Substitutions in an antibody Fv designed against the copper chaperone CopZ

The starting design was an antibody Fv that sat on the copper chaperone CopZ from Halanaerobiales, its heavy-chain loops spread over a helix and the neighbouring loops and strands. No binding experiment was done: the structures and outcomes are all a model's predictions.

Target sequence: MEKIKLYLEELSCPDCANKIEQVLNKTEGVKKADVHYTTSKANVEYDPEKIEISGLKKAVAKTGYKVEKTK

Starting design: VH: QVQLVQSGAEVKKPGASVKVSCKASGYTFTDFNMHWVRQAPGQGLEWMGRIIPLYGRTKYAPRLQDRVTMTRDTSTSTVYMELSSLRSEDTAVYYCARLRRQSGEEDYWGQGTTVTVSS VL: DVVMTQSPLSLPVTLGQPASISCKSSQSLLDSNGNNYLNWFQQRPGQSPRRLIYEASRLDSGVPDRFSGSGSGTDFTLKISRVEAEDVGVYYCMQNLRTPWTFGQGTRLEIK

Binder residues carry the prefix H: for the heavy chain or L: for the light chain, and target residues have no prefix. Numbering is sequential along each chain and follows no antibody scheme.

In CDR-H1, H:D31 lay against the target helix, making a backbone-to-backbone hydrogen bond with S54 and a salt bridge with K57, and resting against both. CDR-H2 met E2, K3, P48, E49 and I53 with a mixture of hydrophobic and polar contacts. CDR-H3 reached E49, K50 and K58, while CDR-L1 gathered around E28.

Trial 1 made the substitution L:Y37R in CDR-L1. Given this change, the model expected binding that was essentially unaltered. The tyrosine had hydrogen-bonded to E28, and the arginine formed a salt bridge with the same loop residue, but L:N35 lost its own hydrogen bond to E28. Gain and loss may have cancelled. The starting design remained the running best.

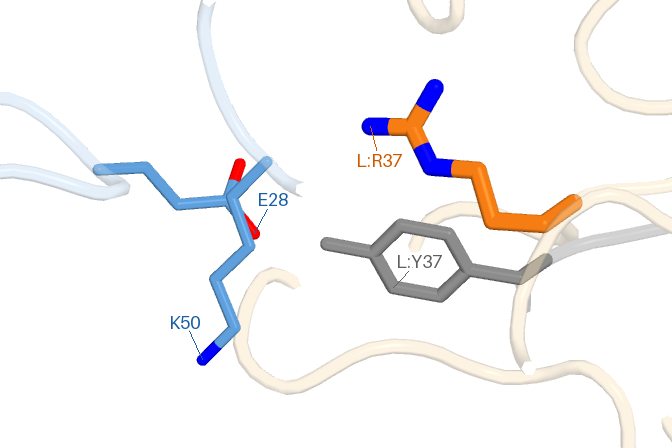
L:Y37R near E28 and K50, with the old side chain in gray, the new one in orange and the target's residues in blue. The close-ups each come from a single predicted structure, whose polar contacts are dashed; the text follows the consensus of the predictions, so the two can differ.

Trial 2 combined H:D31Y, H:I52M, H:Y55E and H:R101L across the heavy-chain loops. Predicted binding to the target dropped. H:Y31 kept the backbone bond to S54 and leaned on I53 and K57, but could not form the salt bridge. H:M52 touched E2 and P48 as the isoleucine had. H:E55 gave up a hydrogen bond to the K3 backbone and brought a negative charge close to E2, while H:L101 lay along E49 to E52 without the arginine's bond to the E49 backbone. Poorer charge matching was a plausible cause, though no single substitution could be blamed. The set was discarded.

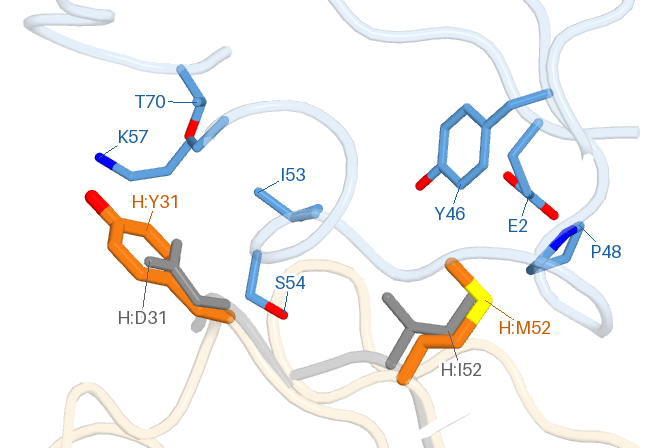
H:D31Y and H:I52M, with target residues including E2, P48, I53, S54 and K57.

Trial 3 paired H:D31T with H:L99H in CDR-H3. The predicted change in binding was a large decrease. Beforehand, H:D31 had engaged S54 and K57, and H:L99 had only grazed E52. The model could not place the variant on the target with confidence, so there were no reliable new contacts to explain the result. Neither substitution was kept.

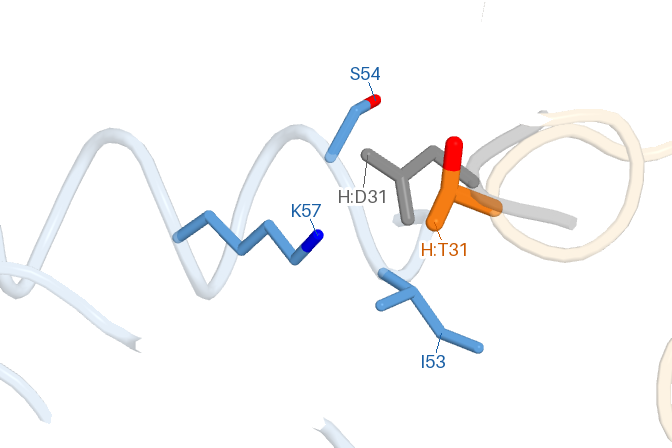
H:D31T beside I53, S54 and K57.

Trial 4 introduced H:Y55F in CDR-H2. With this substitution, the model expected improved binding. The tyrosine's hydrogen bond to the K3 backbone disappeared, and the phenylalanine settled against E2 and I4 on the same strand. Its neighbour H:L54 also gained contact with I4, although L:N35 lost its bond to E28. A hydroxyl must shed water to enter an interface, and nonpolar contact around I4 seemed worth more here than the bond it replaced. This variant became the running best.

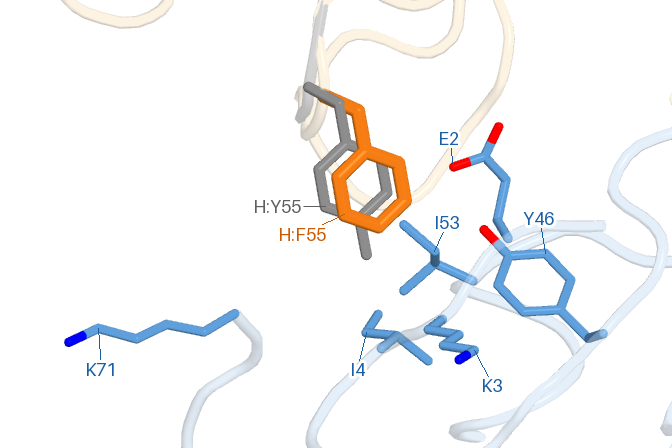
H:Y55F, with target residues including E2, K3 and I4.

Trial 5 tested H:D31A alone. Modelled binding fell below that of the running best. Alanine preserved the backbone bond and the contact with S54, but no longer reached K57. Elsewhere, a hydrogen bond from H:N33 to the P48 backbone and a salt bridge from H:R100 to E52 were lost. Because the main chain still held S54, the result suggested that the aspartate side chain mattered in its own right, and H:D31 was retained.

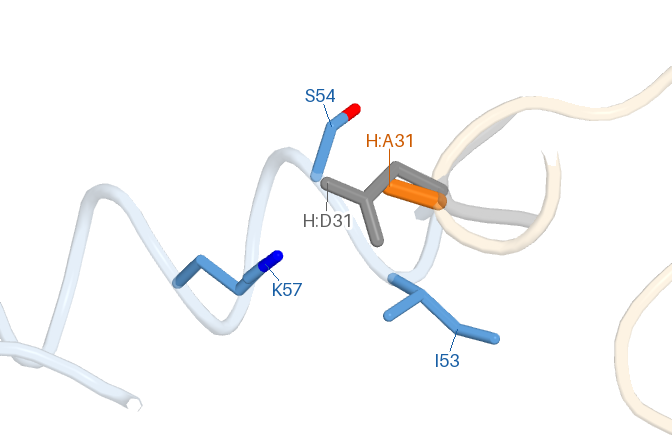
H:D31A next to the helix residues I53, S54 and K57.

Trial 6 joined H:R50E in CDR-H2 with H:R101F in CDR-H3. The computed effect on binding was a decrease. H:R50 had formed a salt bridge with E49, whereas glutamate faced that residue with a like charge. H:R101 had bonded to the E49 backbone and rested on K50, which phenylalanine merely brushed. L:N35 regained its bond to E28. Either substitution could have loosened the hold on the loop bearing E49 and K50, and both were set aside.

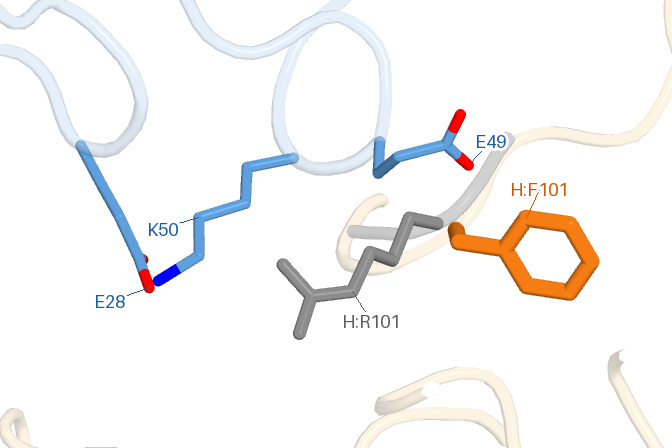
H:R101F with E28, E49 and K50.

Trial 7 made H:D31Q together with H:E105D in CDR-H3. Given the pair, the model expected diminished binding. Glutamine kept the backbone bond to S54 and still lay against S54 and K57, but, being neutral, made no salt bridge. The shorter acid H:D105 still paired with K58. The lost charge at H:31 was therefore the likelier cause, although the trial did not separate the two changes. The running best stood.

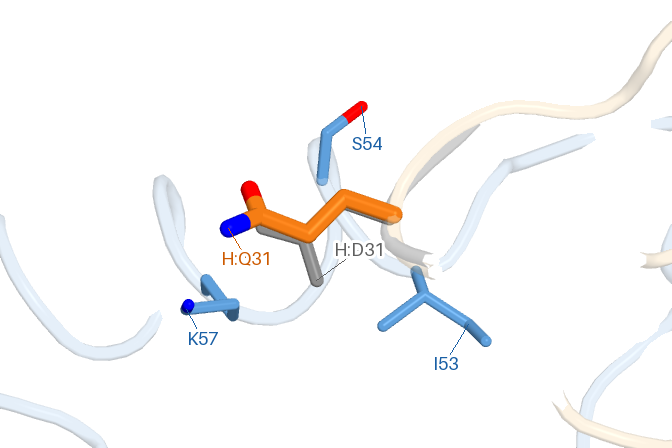
H:D31Q alongside I53, S54 and K57.

Trial 8 placed H:R100Y in CDR-H3. Predicted binding stayed about level. The arginine had been in mixed surroundings, salt-bridged to E52 and hydrogen-bonded to S54 but close to the positive K58. Tyrosine rested against E52 and bonded to the G55 backbone, while H:N33 lost its bond to P48 and H:I52 its contact with E2. The new contacts and the relief of repulsion may have roughly repaid those losses. The substitution was not carried forward.

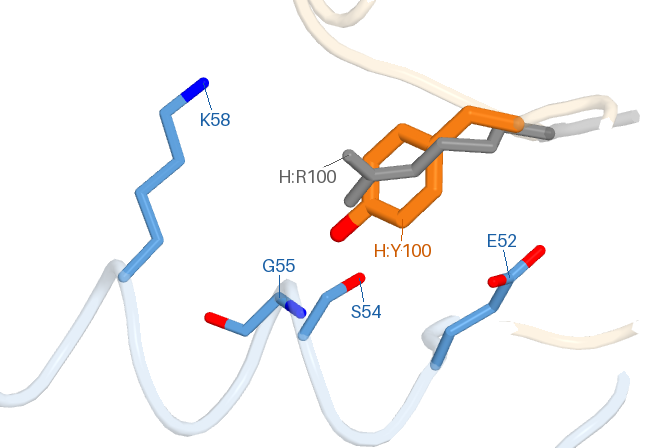
H:R100Y among E52, S54, G55 and K58.

Trial 9 made H:Q102E, also in CDR-H3. The predicted change in binding was an increase. Glutamine had hydrogen-bonded to E28, whereas glutamate only skimmed I51, E52 and G55. The H:N33 bond to P48, the H:I52 contact with E2 and the H:R100 salt bridge with E52 all disappeared, so the contacts did not explain the gain. H:Q102E joined H:Y55F in the running best.

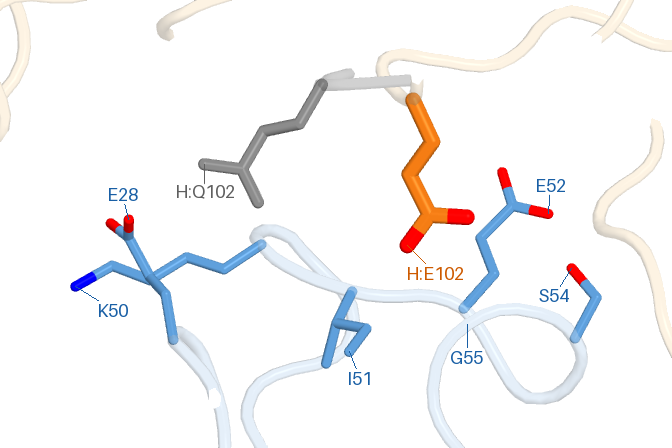
H:Q102E, with target residues including E28, I51, E52 and G55.

Trial 10 coupled H:D31G with L:S32D in CDR-L1. For this pair, the model expected greatly diminished binding. Glycine maintained backbone hydrogen bonding to S54, but had no side chain to rest on the helix or pair with K57. L:S32 had lightly touched E28, and its replacement made no lasting contact. H:R101 gained contact with E49. The missing salt bridge, a more flexible CDR-H1 and an extra acid in the loop facing E28 could each have contributed. Neither change was kept.

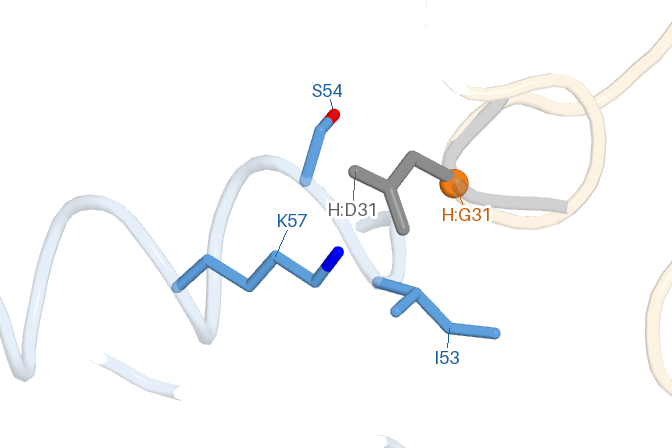
H:D31G with I53, S54 and K57.

Trial 11 removed a CDR-H2 side chain through H:F55G. Computed binding to the target dropped. The phenylalanine had covered E2 and I4, while glycine made no persistent contact, and a new contact between H:L54 and K71 apparently did not compensate. Together with trial 4, this pointed to the value of a nonpolar ring against the strand, though glycine may also have loosened the loop. H:F55 stayed.

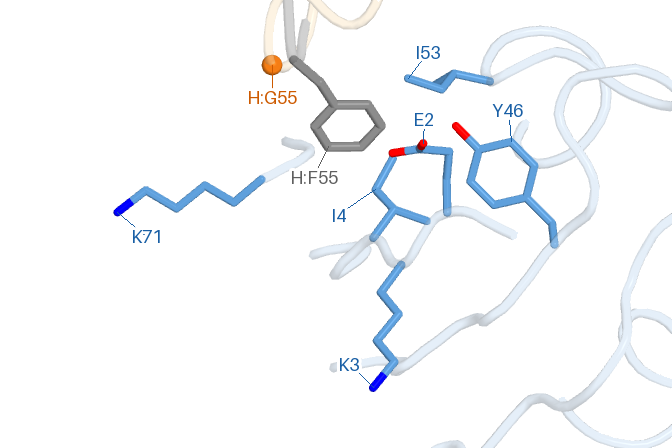
H:F55G, with target residues including E2, I4 and K71.

Trial 12 combined H:L54R in CDR-H2 with L:D31I in CDR-L1. The modelled effect on binding was a large decrease. Arginine kept the leucine's contacts with I4 and I53, reached K71, and hydrogen-bonded to T70 and the K71 backbone. L:I31 removed a like charge near E28 but scarcely touched it. E28 gained a salt bridge with H:R101 and a bond with L:Y37 while losing its bond with L:N33, and H:F55 came away from I4. With so much gained, the contacts gave no clear account of the outcome. One possibility was the cost of putting a charge beside the hydrophobic I4 and I53 and the positive K71. The pair was discarded.

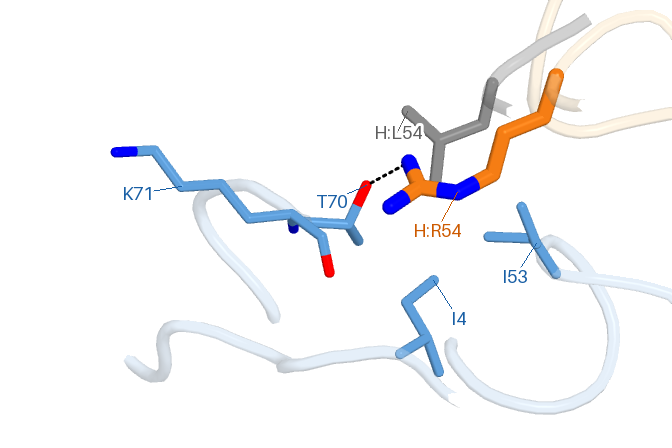
H:L54R among I4, I53, T70 and K71.

Trial 13 brought together H:F32Y in CDR-H1, H:R100E and H:E102G in CDR-H3, and L:N33A in CDR-L1. Given these, the model expected weaker binding. H:Y32 rested on S54 as phenylalanine had. H:E100 still bonded to S54 but set a negative charge near E52, H:G102 lost the glutamate's faint contacts, and L:A33 gave up the hydrogen bond to E28. Among other rearrangements, H:D31 left S54 and bonded to T70, and a backbone bond to E52 passed from H:N33 to H:R101. Repulsion at E52 and the disturbed grip on the helix were both credible causes. The running best was unchanged.

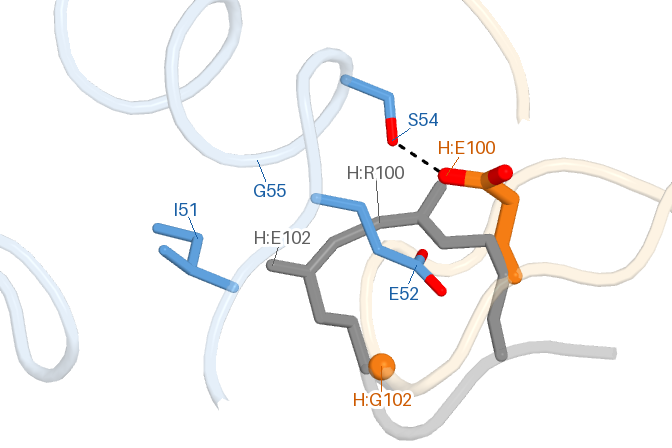
H:R100E and H:E102G with I51, E52, S54 and G55.

Trial 14 paired H:R100T with L:N33A. Predicted binding rose. Threonine hydrogen-bonded to E52, where arginine had bonded to S54, and L:A33 again lost the bond to E28. H:F55 gained contact with Y46, and H:E102 now lay against S54 and hydrogen-bonded to it. A small, neutral side chain at H:100 may have let CDR-H3 sit closer to the helix, although neither substitution was tested alone. Both entered the running best.

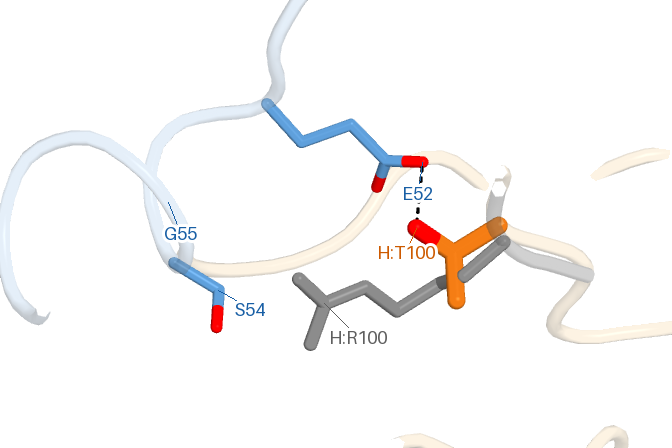
H:R100T near E52, S54 and G55.

Trial 15 made the single substitution H:D31V. The computed change in binding was a large decrease. Valine kept the backbone bond to S54 and the contacts with S54 and K57, but the salt bridge was gone, and H:F55 lost touch with Y46. As with alanine, the result suggested that this position needed its charge. Branching close to the backbone may have added to the cost, though the contacts did not show it. The aspartate was retained.

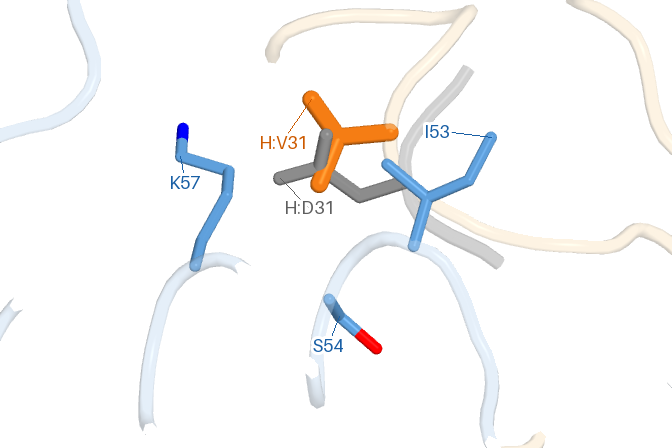
H:D31V beside I53, S54 and K57.

Trial 16 combined H:L54F and H:E105Y with H:E102Q and L:A33N, the latter two restoring starting residues. Given this set, the model expected improved binding. H:F54 kept I4 and I53 and extended over T70 and K71. H:E102 and H:E105 had both been salt-bridged to K58, and their replacements gave that up. H:Q102 instead lay on I51 and E52 and bonded to the backbones of E52 and G55 while keeping a bond to S54. H:Y105 rested on S54 and bonded to its backbone, and L:N33 recovered its bond to E28. Elsewhere, H:D31 added backbone bonding to S54, H:F55 left I4, and H:R101 lost its bond to E49. Broader packing and neutral hydrogen bonds seemed to outweigh the lost ion pairs, but the credit belonged to the set, which was kept whole.

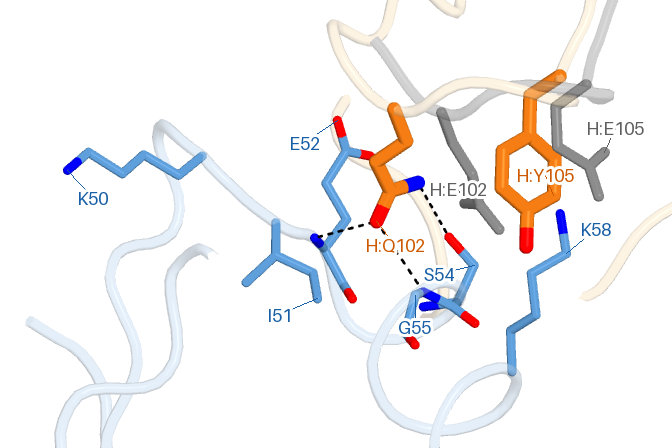
H:E102Q and H:E105Y, with target residues including I51, E52, S54, G55 and K58.

The design from trial 16 was the best overall, with predicted binding far better than that of the start. It differed from the start by H:L54F, H:Y55F, H:R100T and H:E105Y, and its interface was modelled with confidence.

Final design: VH: QVQLVQSGAEVKKPGASVKVSCKASGYTFTDFNMHWVRQAPGQGLEWMGRIIPFFGRTKYAPRLQDRVTMTRDTSTSTVYMELSSLRSEDTAVYYCARLTRQSGYEDYWGQGTTVTVSS VL: DVVMTQSPLSLPVTLGQPASISCKSSQSLLDSNGNNYLNWFQQRPGQSPRRLIYEASRLDSGVPDRFSGSGSGTDFTLKISRVEAEDVGVYYCMQNLRTPWTFGQGTRLEIK

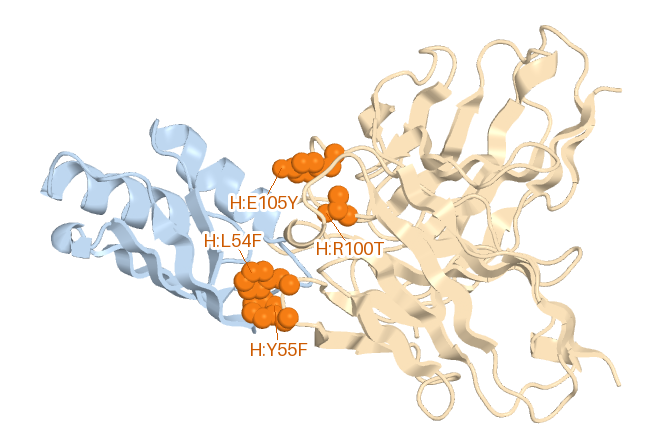
The whole final complex, with the target in pale blue, the binder in pale orange and the side chains that differ from the start as orange spheres.

Against this target, the predictions most consistently favored aspartate at H:31, with its backbone on S54 and its charge on K57. Every variant that replaced it fared worse, including those that changed nothing else. They also favored nonpolar side chains at H:54 and H:55, both phenylalanine in the best design, over the surface formed by E2, I4, Y46, I53, T70 and K71. Beside these, the arginines H:R50 and H:R57 paired with E49 and E2, though neither was tested alone.

In CDR-H3, the best predicted combination used neutral hydrogen-bonding residues along I51 to G55: threonine at H:100, glutamine at H:102 and tyrosine at H:105. The choice at H:102 may have depended on its neighbours, since glutamate was favored in an earlier setting, and the light-chain contacts with E28 showed no clear preference. The predictions argued against removing the charge at H:31 or the ring at H:55. On the less direct evidence of combined substitutions, they also argued against arginine at H:54 and against acids at H:50, H:55 or H:100, where they faced the target's own glutamates.